Mutating a minibinder against the repressor RghR

The target was the HTH-type transcriptional repressor RghR from Clostridia.

Target sequence: MASIGQIIREYREKHGLSLREFAQKAGLSHAYIDKLENGFDPVTKKPVTPTLRTIELLAQAMEMTPEEIMSAAGYISNSSKKEKQHDEATRLFARLSGLTPEGREKVLRELEWIEELERKRFLERKKKQNQEKN

Starting binder sequence: SIRDQIESIMDSIRKNFRESFEEAKKKYPEAAAEYEKKQKEREDAGEPDDFAIDAESFSPENREPFEKIQADFLYAQYQLLQLRKGIRAILLQ

A model of the two together, with the target as the first chain:
Amino acid sequence: MASIGQIIREYREKHGLSLREFAQKAGLSHAYIDKLENGFDPVTKKPVTPTLRTIELLAQAMEMTPEEIMSAAGYISNSSKKEKQHDEATRLFARLSGLTPEGREKVLRELEWIEELERKRFLERKKKQNQEKN
Amino acid sequence: SIRDQIESIMDSIRKNFRESFEEAKKKYPEAAAEYEKKQKEREDAGEPDDFAIDAESFSPENREPFEKIQADFLYAQYQLLQLRKGIRAILLQ
């Protein structure tokens, strides 16, 4: 089991990439890549934990799937439960592929509305907690 | 409708994590309680919940169950992200 930092360092060394070159490839700052490789933030003096977005960017840069990186770093194990959810998503994607341009625009607005509603629920919970602390 | 179908898939992903977490609470109540506390601390601080919590911050006997709980959580977040990205990829072709 390797750390995320070990995975990054091994990729860079195998492909002859400097820390700065890999950071550019991933679309992340080289300072952040340095923190991930060391596993430590020198300013806060605490371990550095990647975000899911960071894992996605690293996966793209290293030509891996996020699942491969997450599994290699010990964040997930392989699961057999994905078949049922895969079938549901496949049917949705087929339905979406058959939409007119107007239908596609409407569904995109529906998706954006769902995401905005989830963000509003998060912000309302934060406000409620702040009021209870006061 | 297509919105209902999207919401149904998202709810199923969230339900799978909740069921897994309820099982973890039965087997490892202390590890689940620590996990809930740290998740609440992130929510109270307004931080995103899409990153791993450091396992070394947990009691040694709780680290293995905690890593399983967190792995299940991050996998659920990954599935939600992939659903949204897949939808957008098709719609924006």
């Amino acid at each position: 089991m390797a750390s995320i930092g070990q995975i990054i360092r091994e990729y860079r060394e195998k492909h002859g990439l400097s820390l700065r070159e890999f950071a550019q490839k991933a679309g992340l700052s080289h300072a952040y890549i340095d923190k991930l490789e060391n596993g430590f933030d020198p300013v806060t003096k605490k371990p550095v934990t990647p975000t899911l977005r960071t894992i996605e960017l690293l996966a793209q840069a290293m030509e891996m799937t996020p699942e491969e990186i997450m599994s290699a770093a010990g964040y997930i194990s392989n699961s057999s439960k994905k078949e049922k959810q895969h079938d549901e998503a496949t049917r949705l994607f087929a339905r979406l592929s058959g939409l007119t341009p107007e239908g596609r625009e409407k569904v995109l607005r529906e998706l954006e509305w769902i995401e905005e509603l989830e963000r509003k629920r998060f912000l309302e919970r934060k406000k409620k907690q702040n009021q209870e602390k006061n | 409708s297509i919105r209902d179908q999207i919401e149904s898939i998202m709810d199923s992903i969230r339900k799978n994590f909740r069921e897994s977490f309820e099982e973890a609470k039965k087997k490892y109540p202390e590890a689940a309680a620590e996990y809930e506390k740290k998740q609440k601390e992130r929510e109270d601080a307004g931080e995103p919940d899409d990153f791993a919590i450091d396992a070394e911050s947990f009691s040694p006997e709780n680290r293995e169950p905690f890593e399983k709980i967190q792995a299940d959580f991050l996998y659920a977040q990954y599935q939600l992200l992939q659903l949204r990205k897949g939808i957008r990829a098709i719609l924006l072709q």

Every structure described here, and every gain, loss or lack of change in binding, was estimated by computation rather than measured.

The first trial made the mutation D50Y in a binder loop, where the aspartate lay against target L52. The variant was expected to bind about as well as the starting design, which remained the current lead. The tyrosine found no stable partner, while binder E56 came to rest on target K46. The contact with L52 was probably of little value.

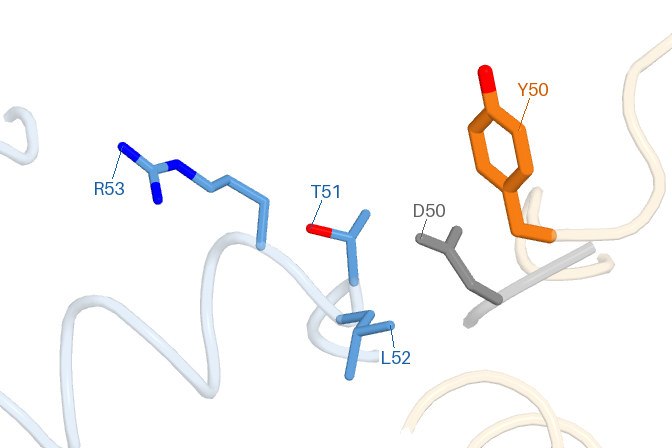
The D50Y site, with the old side chain in gray, the new one in orange, and target T51, L52 and R53 in blue. These views use one predicted model apiece and draw its polar contacts as dashes; the discussion ignores those that don't recur across predictions.

The second trial combined A71F and R88P in the binder's third helix. A71 had touched target Y75, and R88 had lain on target L111 while forming a salt bridge with E115. A weaker binder was predicted, and the pair was dropped. F71 still met target Y75, and P88 touched target L108 and L111. Proline lacks the backbone hydrogen that a helix needs, and phenylalanine may have crowded its site, so either could have been responsible.

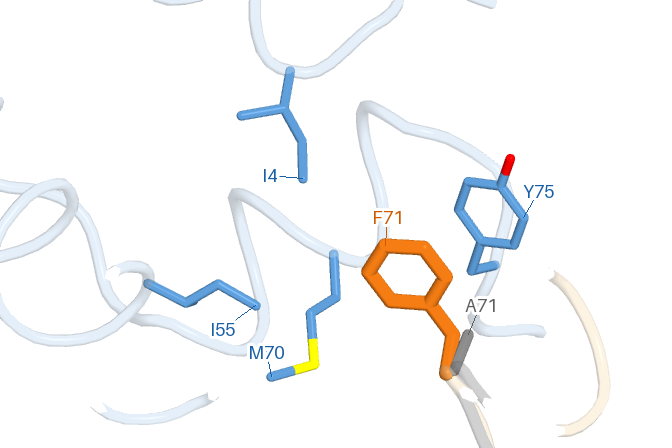
A71F near target I55, M70 and Y75, with the old binder laid onto the new pose.

The third trial introduced I2K in the first helix, where isoleucine nestled among target R95, L96, L99 and V107. This design was expected to be a weaker binder and was set aside. Its placement on the target was too uncertain for new contacts to be read. A charged lysine plausibly made a poor substitute in such largely nonpolar surroundings, especially beside an arginine.

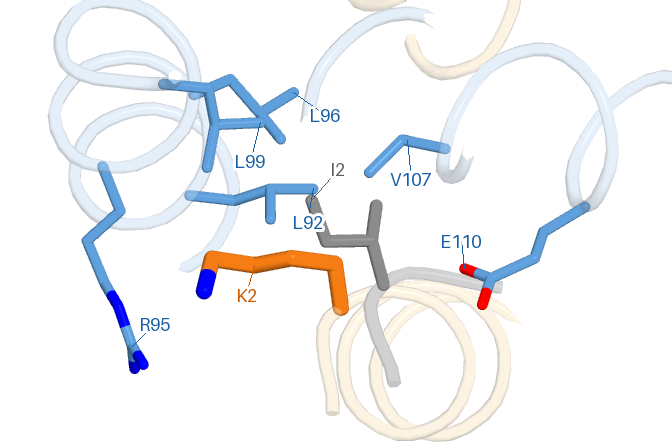
I2K among target R95, L96, L99 and V107.

In the fourth trial, L91F replaced a third-helix leucine that touched target L96, R104, V107 and L108. The prediction was for a far weaker binder, so leucine stayed. No reliable model of the complex emerged. Since both residues are hydrophobic, the likely problem was shape, with a broad, rigid ring failing to fit where a branched side chain had.

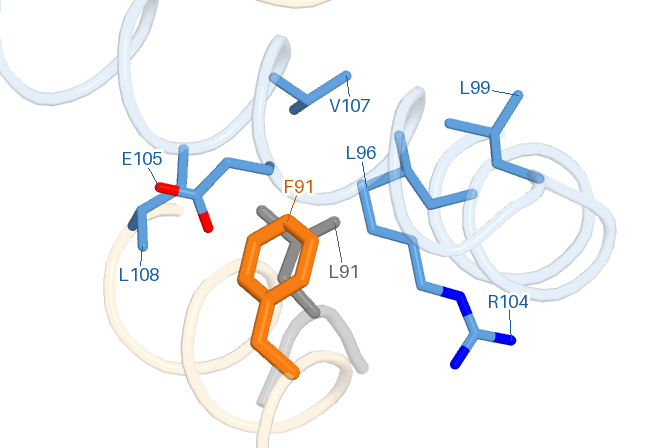
L91F surrounded by target L96, R104, V107 and L108.

The fifth trial paired S20D in the first helix with A71G in the third. S20 had no lasting target contact, whereas A71 rested on target Y75. The design was expected to be a stronger binder and became the current lead. D20 formed a salt bridge with target K81, and G71 only grazed the tyrosine. The new charge pair or the extra room beside the ring could have helped, but this trial did not separate them.

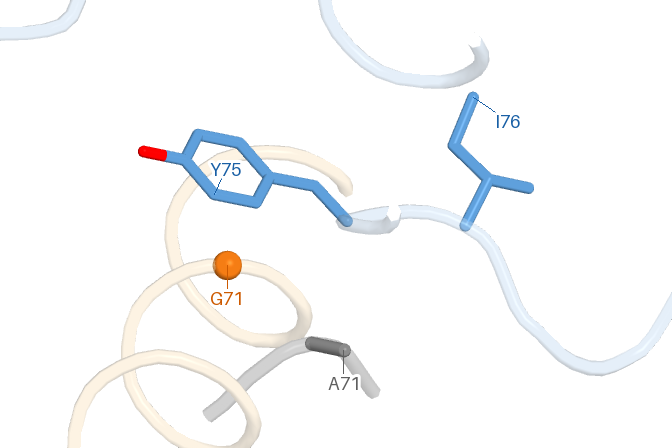
A71G beside target Y75 and I76.

The sixth trial reversed two binder charges with E43K and E67R. E43, in the second helix, had brushed target R125, and E67, in the third, had brushed target Y75. Binding was predicted to be weaker, and neither mutation was kept. Both new side chains remained marginal, while binder E7 and M10 lost touch with target I114. Placing lysine near R125 may have been unfavorable, but the contacts gave no clear explanation.

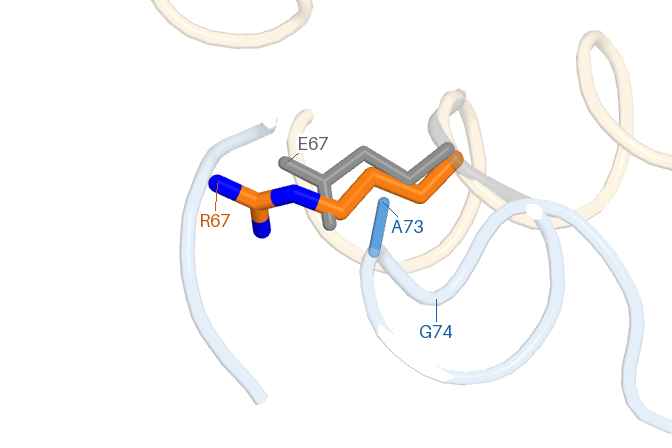
Binder E67R near target A73 and G74, with the old binder laid onto the new pose.

The seventh trial made D72N and R88Y in the third helix. D72 had only skimmed target Y75 and S77, while R88 contacted target L111 and paired with E115. The result was expected to be a stronger binder, and it took over as the current lead. N72 hydrogen bonded to the backbone of target Y75, and Y88 lay across target L108 and L111. Binder K68 also gained a hydrogen bond to the backbone of target G74, and binder A55 met target P47, although the first helix gave up some contacts with target I114 and E118. Asparagine can donate a hydrogen bond where aspartate cannot, and an aromatic ring suits a leucine surface, so both mutations may have contributed.

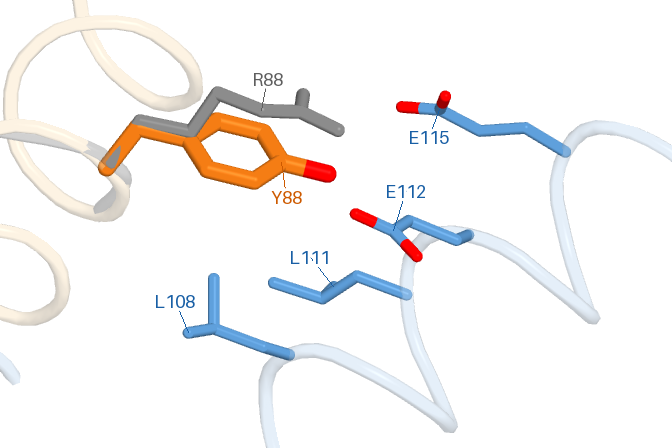
R88Y with target L108, L111, E112 and E115.

The eighth trial combined Q5E and Y75R. In the first helix, Q5 touched target L92 and hydrogen bonded to R95. In the third, binder Y75 lay against target E67, M70 and I76 and hydrogen bonded to that glutamate. The pair was expected to give a far weaker binder and was discarded. E5 formed a salt bridge with target R95, but R75 retained only I76, and binder K68 lost its backbone bond. The loss of the well-seated ring seemed the likelier cause, though it was not tested alone.

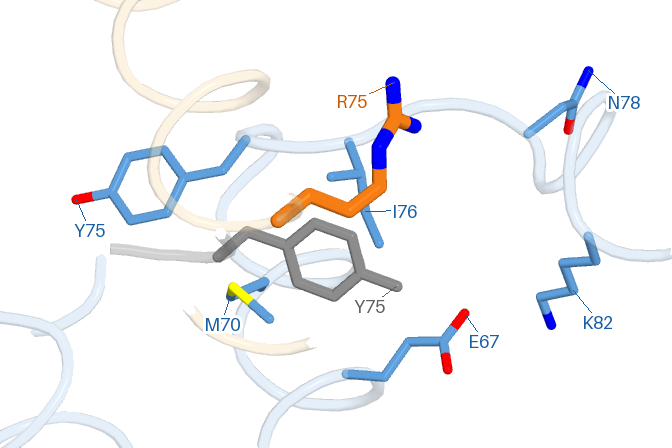
Binder Y75R facing target E67, M70 and I76.

The ninth trial shortened a first-helix side chain with I9V, at a position touching target E88 and L92. Predicted binding was essentially unchanged, and the current lead stood. Valine kept E88 and exchanged L92 for target A89, suggesting that a smaller branched residue could do much the same job.

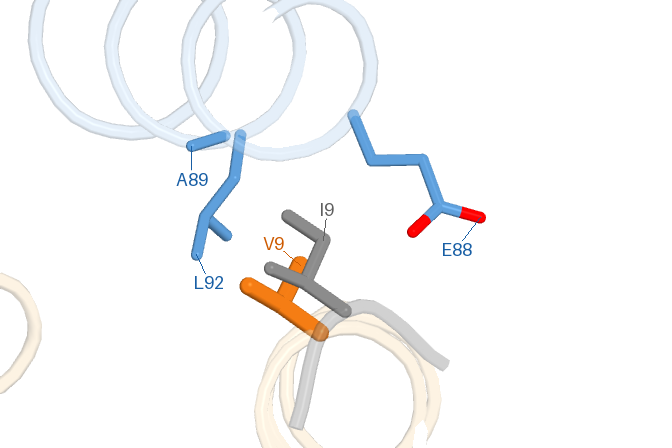
I9V next to target E88, A89 and L92.

The tenth trial introduced K68S and G71V in the third helix. K68 had bonded to the backbone of target G74, and G71 had scarcely reached target Y75. This variant was expected to be a much weaker binder and went no further. S68 made no stable contact, and although V71 pressed on the tyrosine, binder N72 lost its backbone bond and binder D20 and A55 lost contacts too. Serine was probably too short to replace lysine, and valine may have held the helix away from the target.

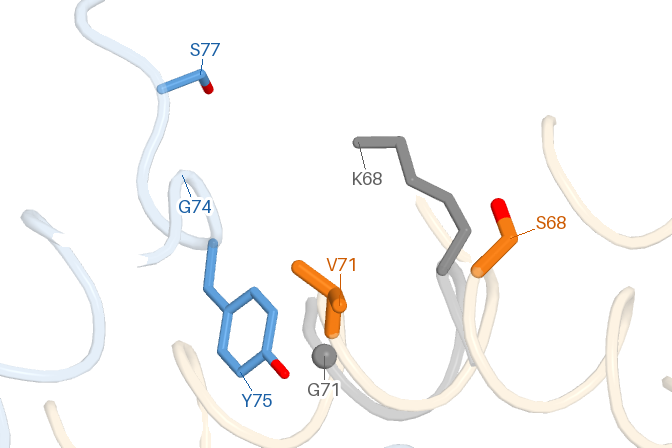
K68S and G71V opposite target G74, Y75 and S77.

The eleventh trial made S1A at the binder's amino terminus and E7L in the first helix, where the old residues lightly touched target R95 and I114, respectively. The design was expected to be neither a stronger nor a weaker binder and was not adopted. A1 stayed peripheral, L7 and binder M10 settled on I114, and binder R14 regained a salt bridge with target E118. Extra contact along this edge apparently added little.

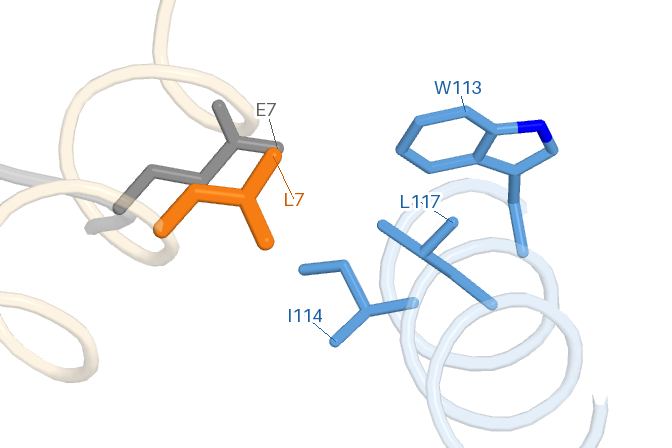
E7L near target W113, I114 and L117.

The twelfth trial tested A52P, at a loop alanine just within reach of target T51. The prediction showed no appreciable change in binding, so alanine remained. Proline had no persistent target contact, and the loop presumably accepted its restricted backbone without benefiting from it.

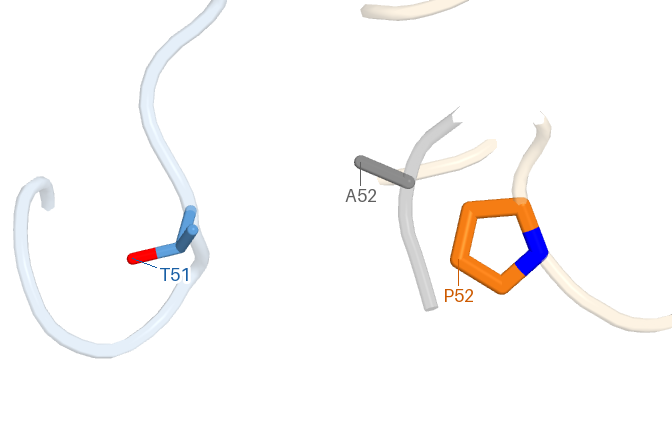
A52P beside target T51.

The thirteenth trial joined Q5A with K85R. Q5 contacted target L92 and R95, while K85, in the third helix, made only glancing contact with target E56. A comparable binder was predicted, and the current lead was retained. A5 lost the hydrogen bond and most of the packing, binder I2 slipped off R95, and R85 formed a salt bridge with target E56. A gain may have offset a loss, or neither position mattered much.

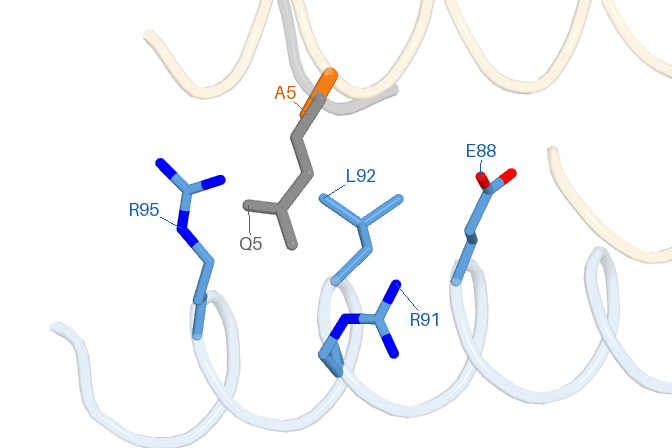
Q5A with target E88, R91, L92 and R95.

The fourteenth trial made N72L and Y75K in the third helix. N72 had bonded to the backbone of target Y75, and the binder's own Y75 had engaged target E67, M70 and I76. Far weaker binding was expected, and both mutations were rejected. L72 had no steady partner, K75 touched only I76, and the backbone bond from binder K68 disappeared. A leucine side chain cannot hydrogen bond, and lysine, like arginine before it, failed to reproduce the tyrosine's contacts. Together the two trials pointed to binder Y75 as an anchor, although each included another mutation.

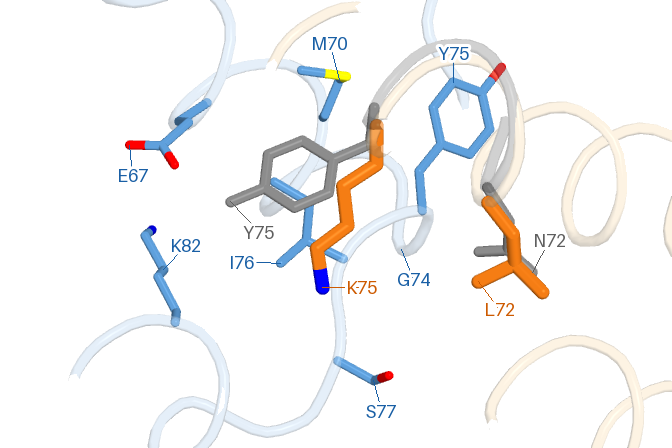
Binder N72L and Y75K near target E67, M70, Y75 and I76.

The fifteenth trial combined R3W and E19K in the first helix, where R3 rested on target I114 and E19 formed a salt bridge with target K81. The variant was expected to bind about as well as the current lead and was not carried forward. W3 spread over target V107, E110, L111 and I114 and hydrogen bonded to E110, while K19 lost the salt bridge and sat near the positive charge of target K82. Repulsion may have cancelled a benefit from the added packing.

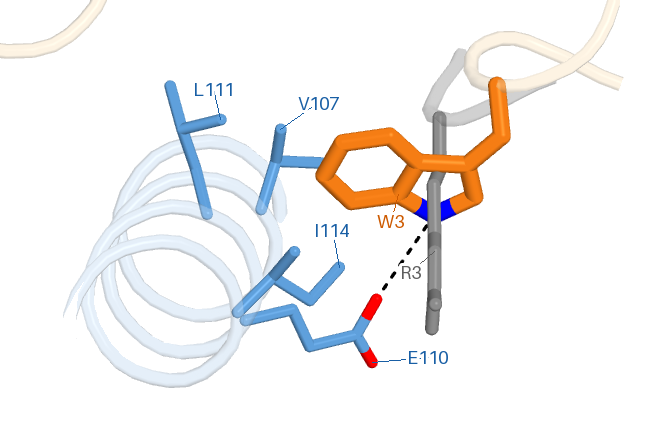
R3W against target V107, E110, L111 and I114.

The sixteenth trial, D20S, restored the original serine at a position where aspartate now hydrogen bonded to target S77. Predicted binding hardly moved, and D20 stayed in the current lead. The serine only brushed S77, so the bond appeared dispensable. This hinted that A71G had mattered more in the fifth trial, although the surrounding design had changed since then.

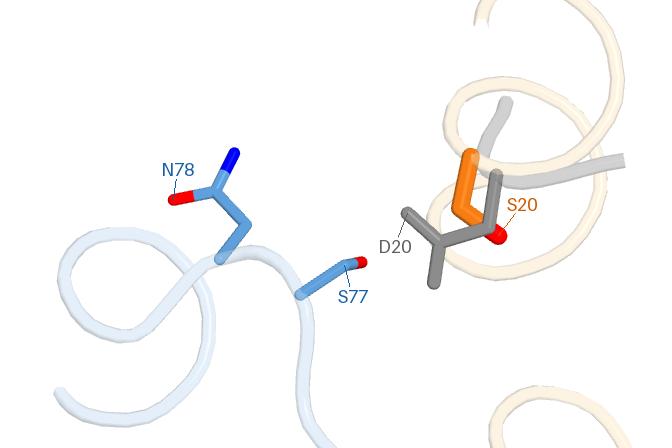
D20S beside target S77 and N78.

The seventeenth trial placed E56Y in a binder loop, where the glutamate lay against target K46. An equivalent binder was expected, and the mutation was left out. Tyrosine made only faint contact with target K46 and P47, suggesting that little depended on this side chain.

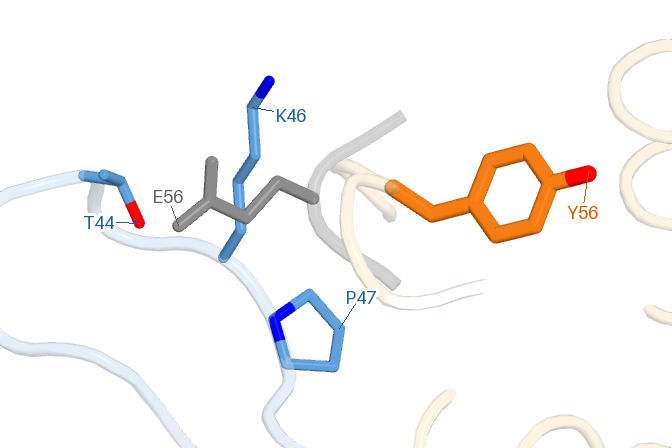
Binder E56Y near target T44, K46 and P47.

The eighteenth trial made I13M in the first helix, where isoleucine just reached target Q85. The design was expected to be a weaker binder, so isoleucine was kept. Methionine actually made fuller contact with Q85, which left the result unexplained by the interface. Its greater flexibility, or a poorer fit within the binder, may have carried a cost.

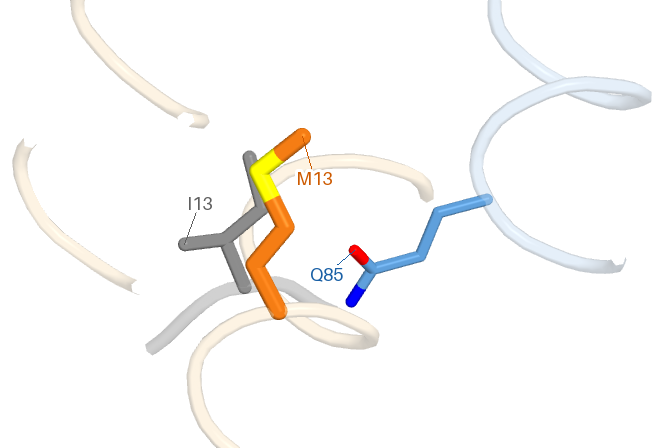
I13M next to target Q85.

The nineteenth trial reversed a charge in the first helix with K15E, at a lysine that had no regular target contact. This variant was expected to be a stronger binder and became the current lead. E15 also lacked a steady partner, and the only new contact was between binder D54 and target K46. The contacts did not readily explain the gain, but a negative charge may have suited the positive region around target K81 through longer-range attraction.

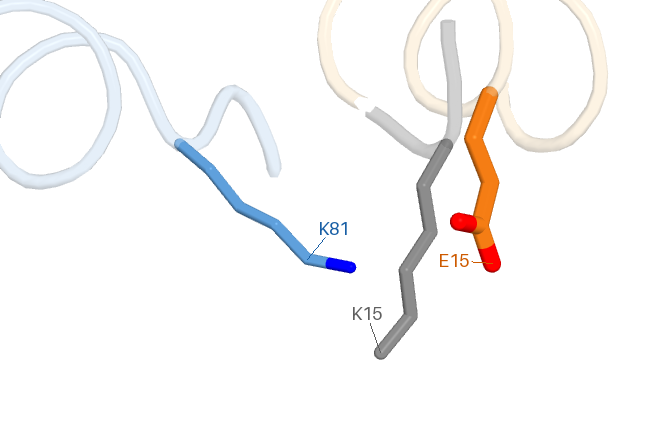
K15E with target K81.

This design was the best overall. It carried K15E, S20D, A71G, D72N and R88Y, had a confidently modelled interface, and was expected to be a far stronger binder than the starting design.

Final binder sequence: SIRDQIESIMDSIRENFREDFEEAKKKYPEAAAEYEKKQKEREDAGEPDDFAIDAESFSPENREPFEKIQGNFLYAQYQLLQLRKGIYAILLQ

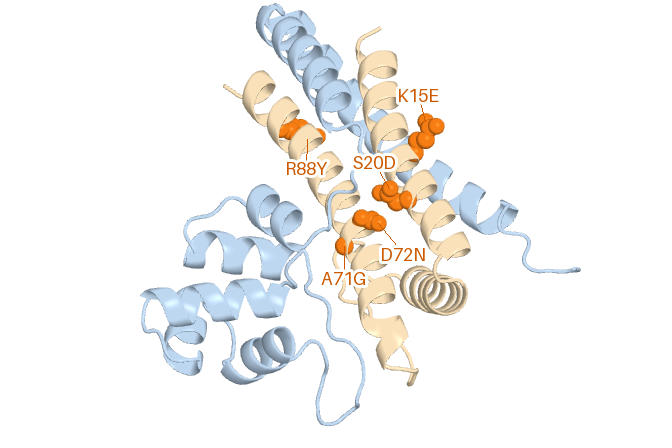
The final complex, with the target in pale blue, the binder in pale orange and side chains that differ from the start as orange spheres.

The predictions favor a binder that covers the target's hydrophobic surface from L92 to L111 with its first and third helices. Binder I2, I6, I9, L83, I87, Y88, I90 and L91 supplied this packing. Position 2 appears to need a nonpolar side chain and position 91 the shape of leucine, whereas position 9 accepts valine. Tyrosine suits position 88, where the original salt bridge was not required.

Around target E67 to I76, the predictions favor tyrosine at binder position 75, hydrogen bond donors such as K68 and N72 that reach the target backbone, and glycine at position 71. These preferences came from paired mutations and are best treated as a set. Glutamate is favored over lysine at binder position 15, while loop positions 50, 52 and 56 seem to offer little.

The modelled results argue against lysine at binder position 2, phenylalanine at 91 and methionine at 13. Less directly, they also argue against proline at 88, bulk at 71, positive charges at both 43 and 67, and a basic residue in place of the tyrosine at 75.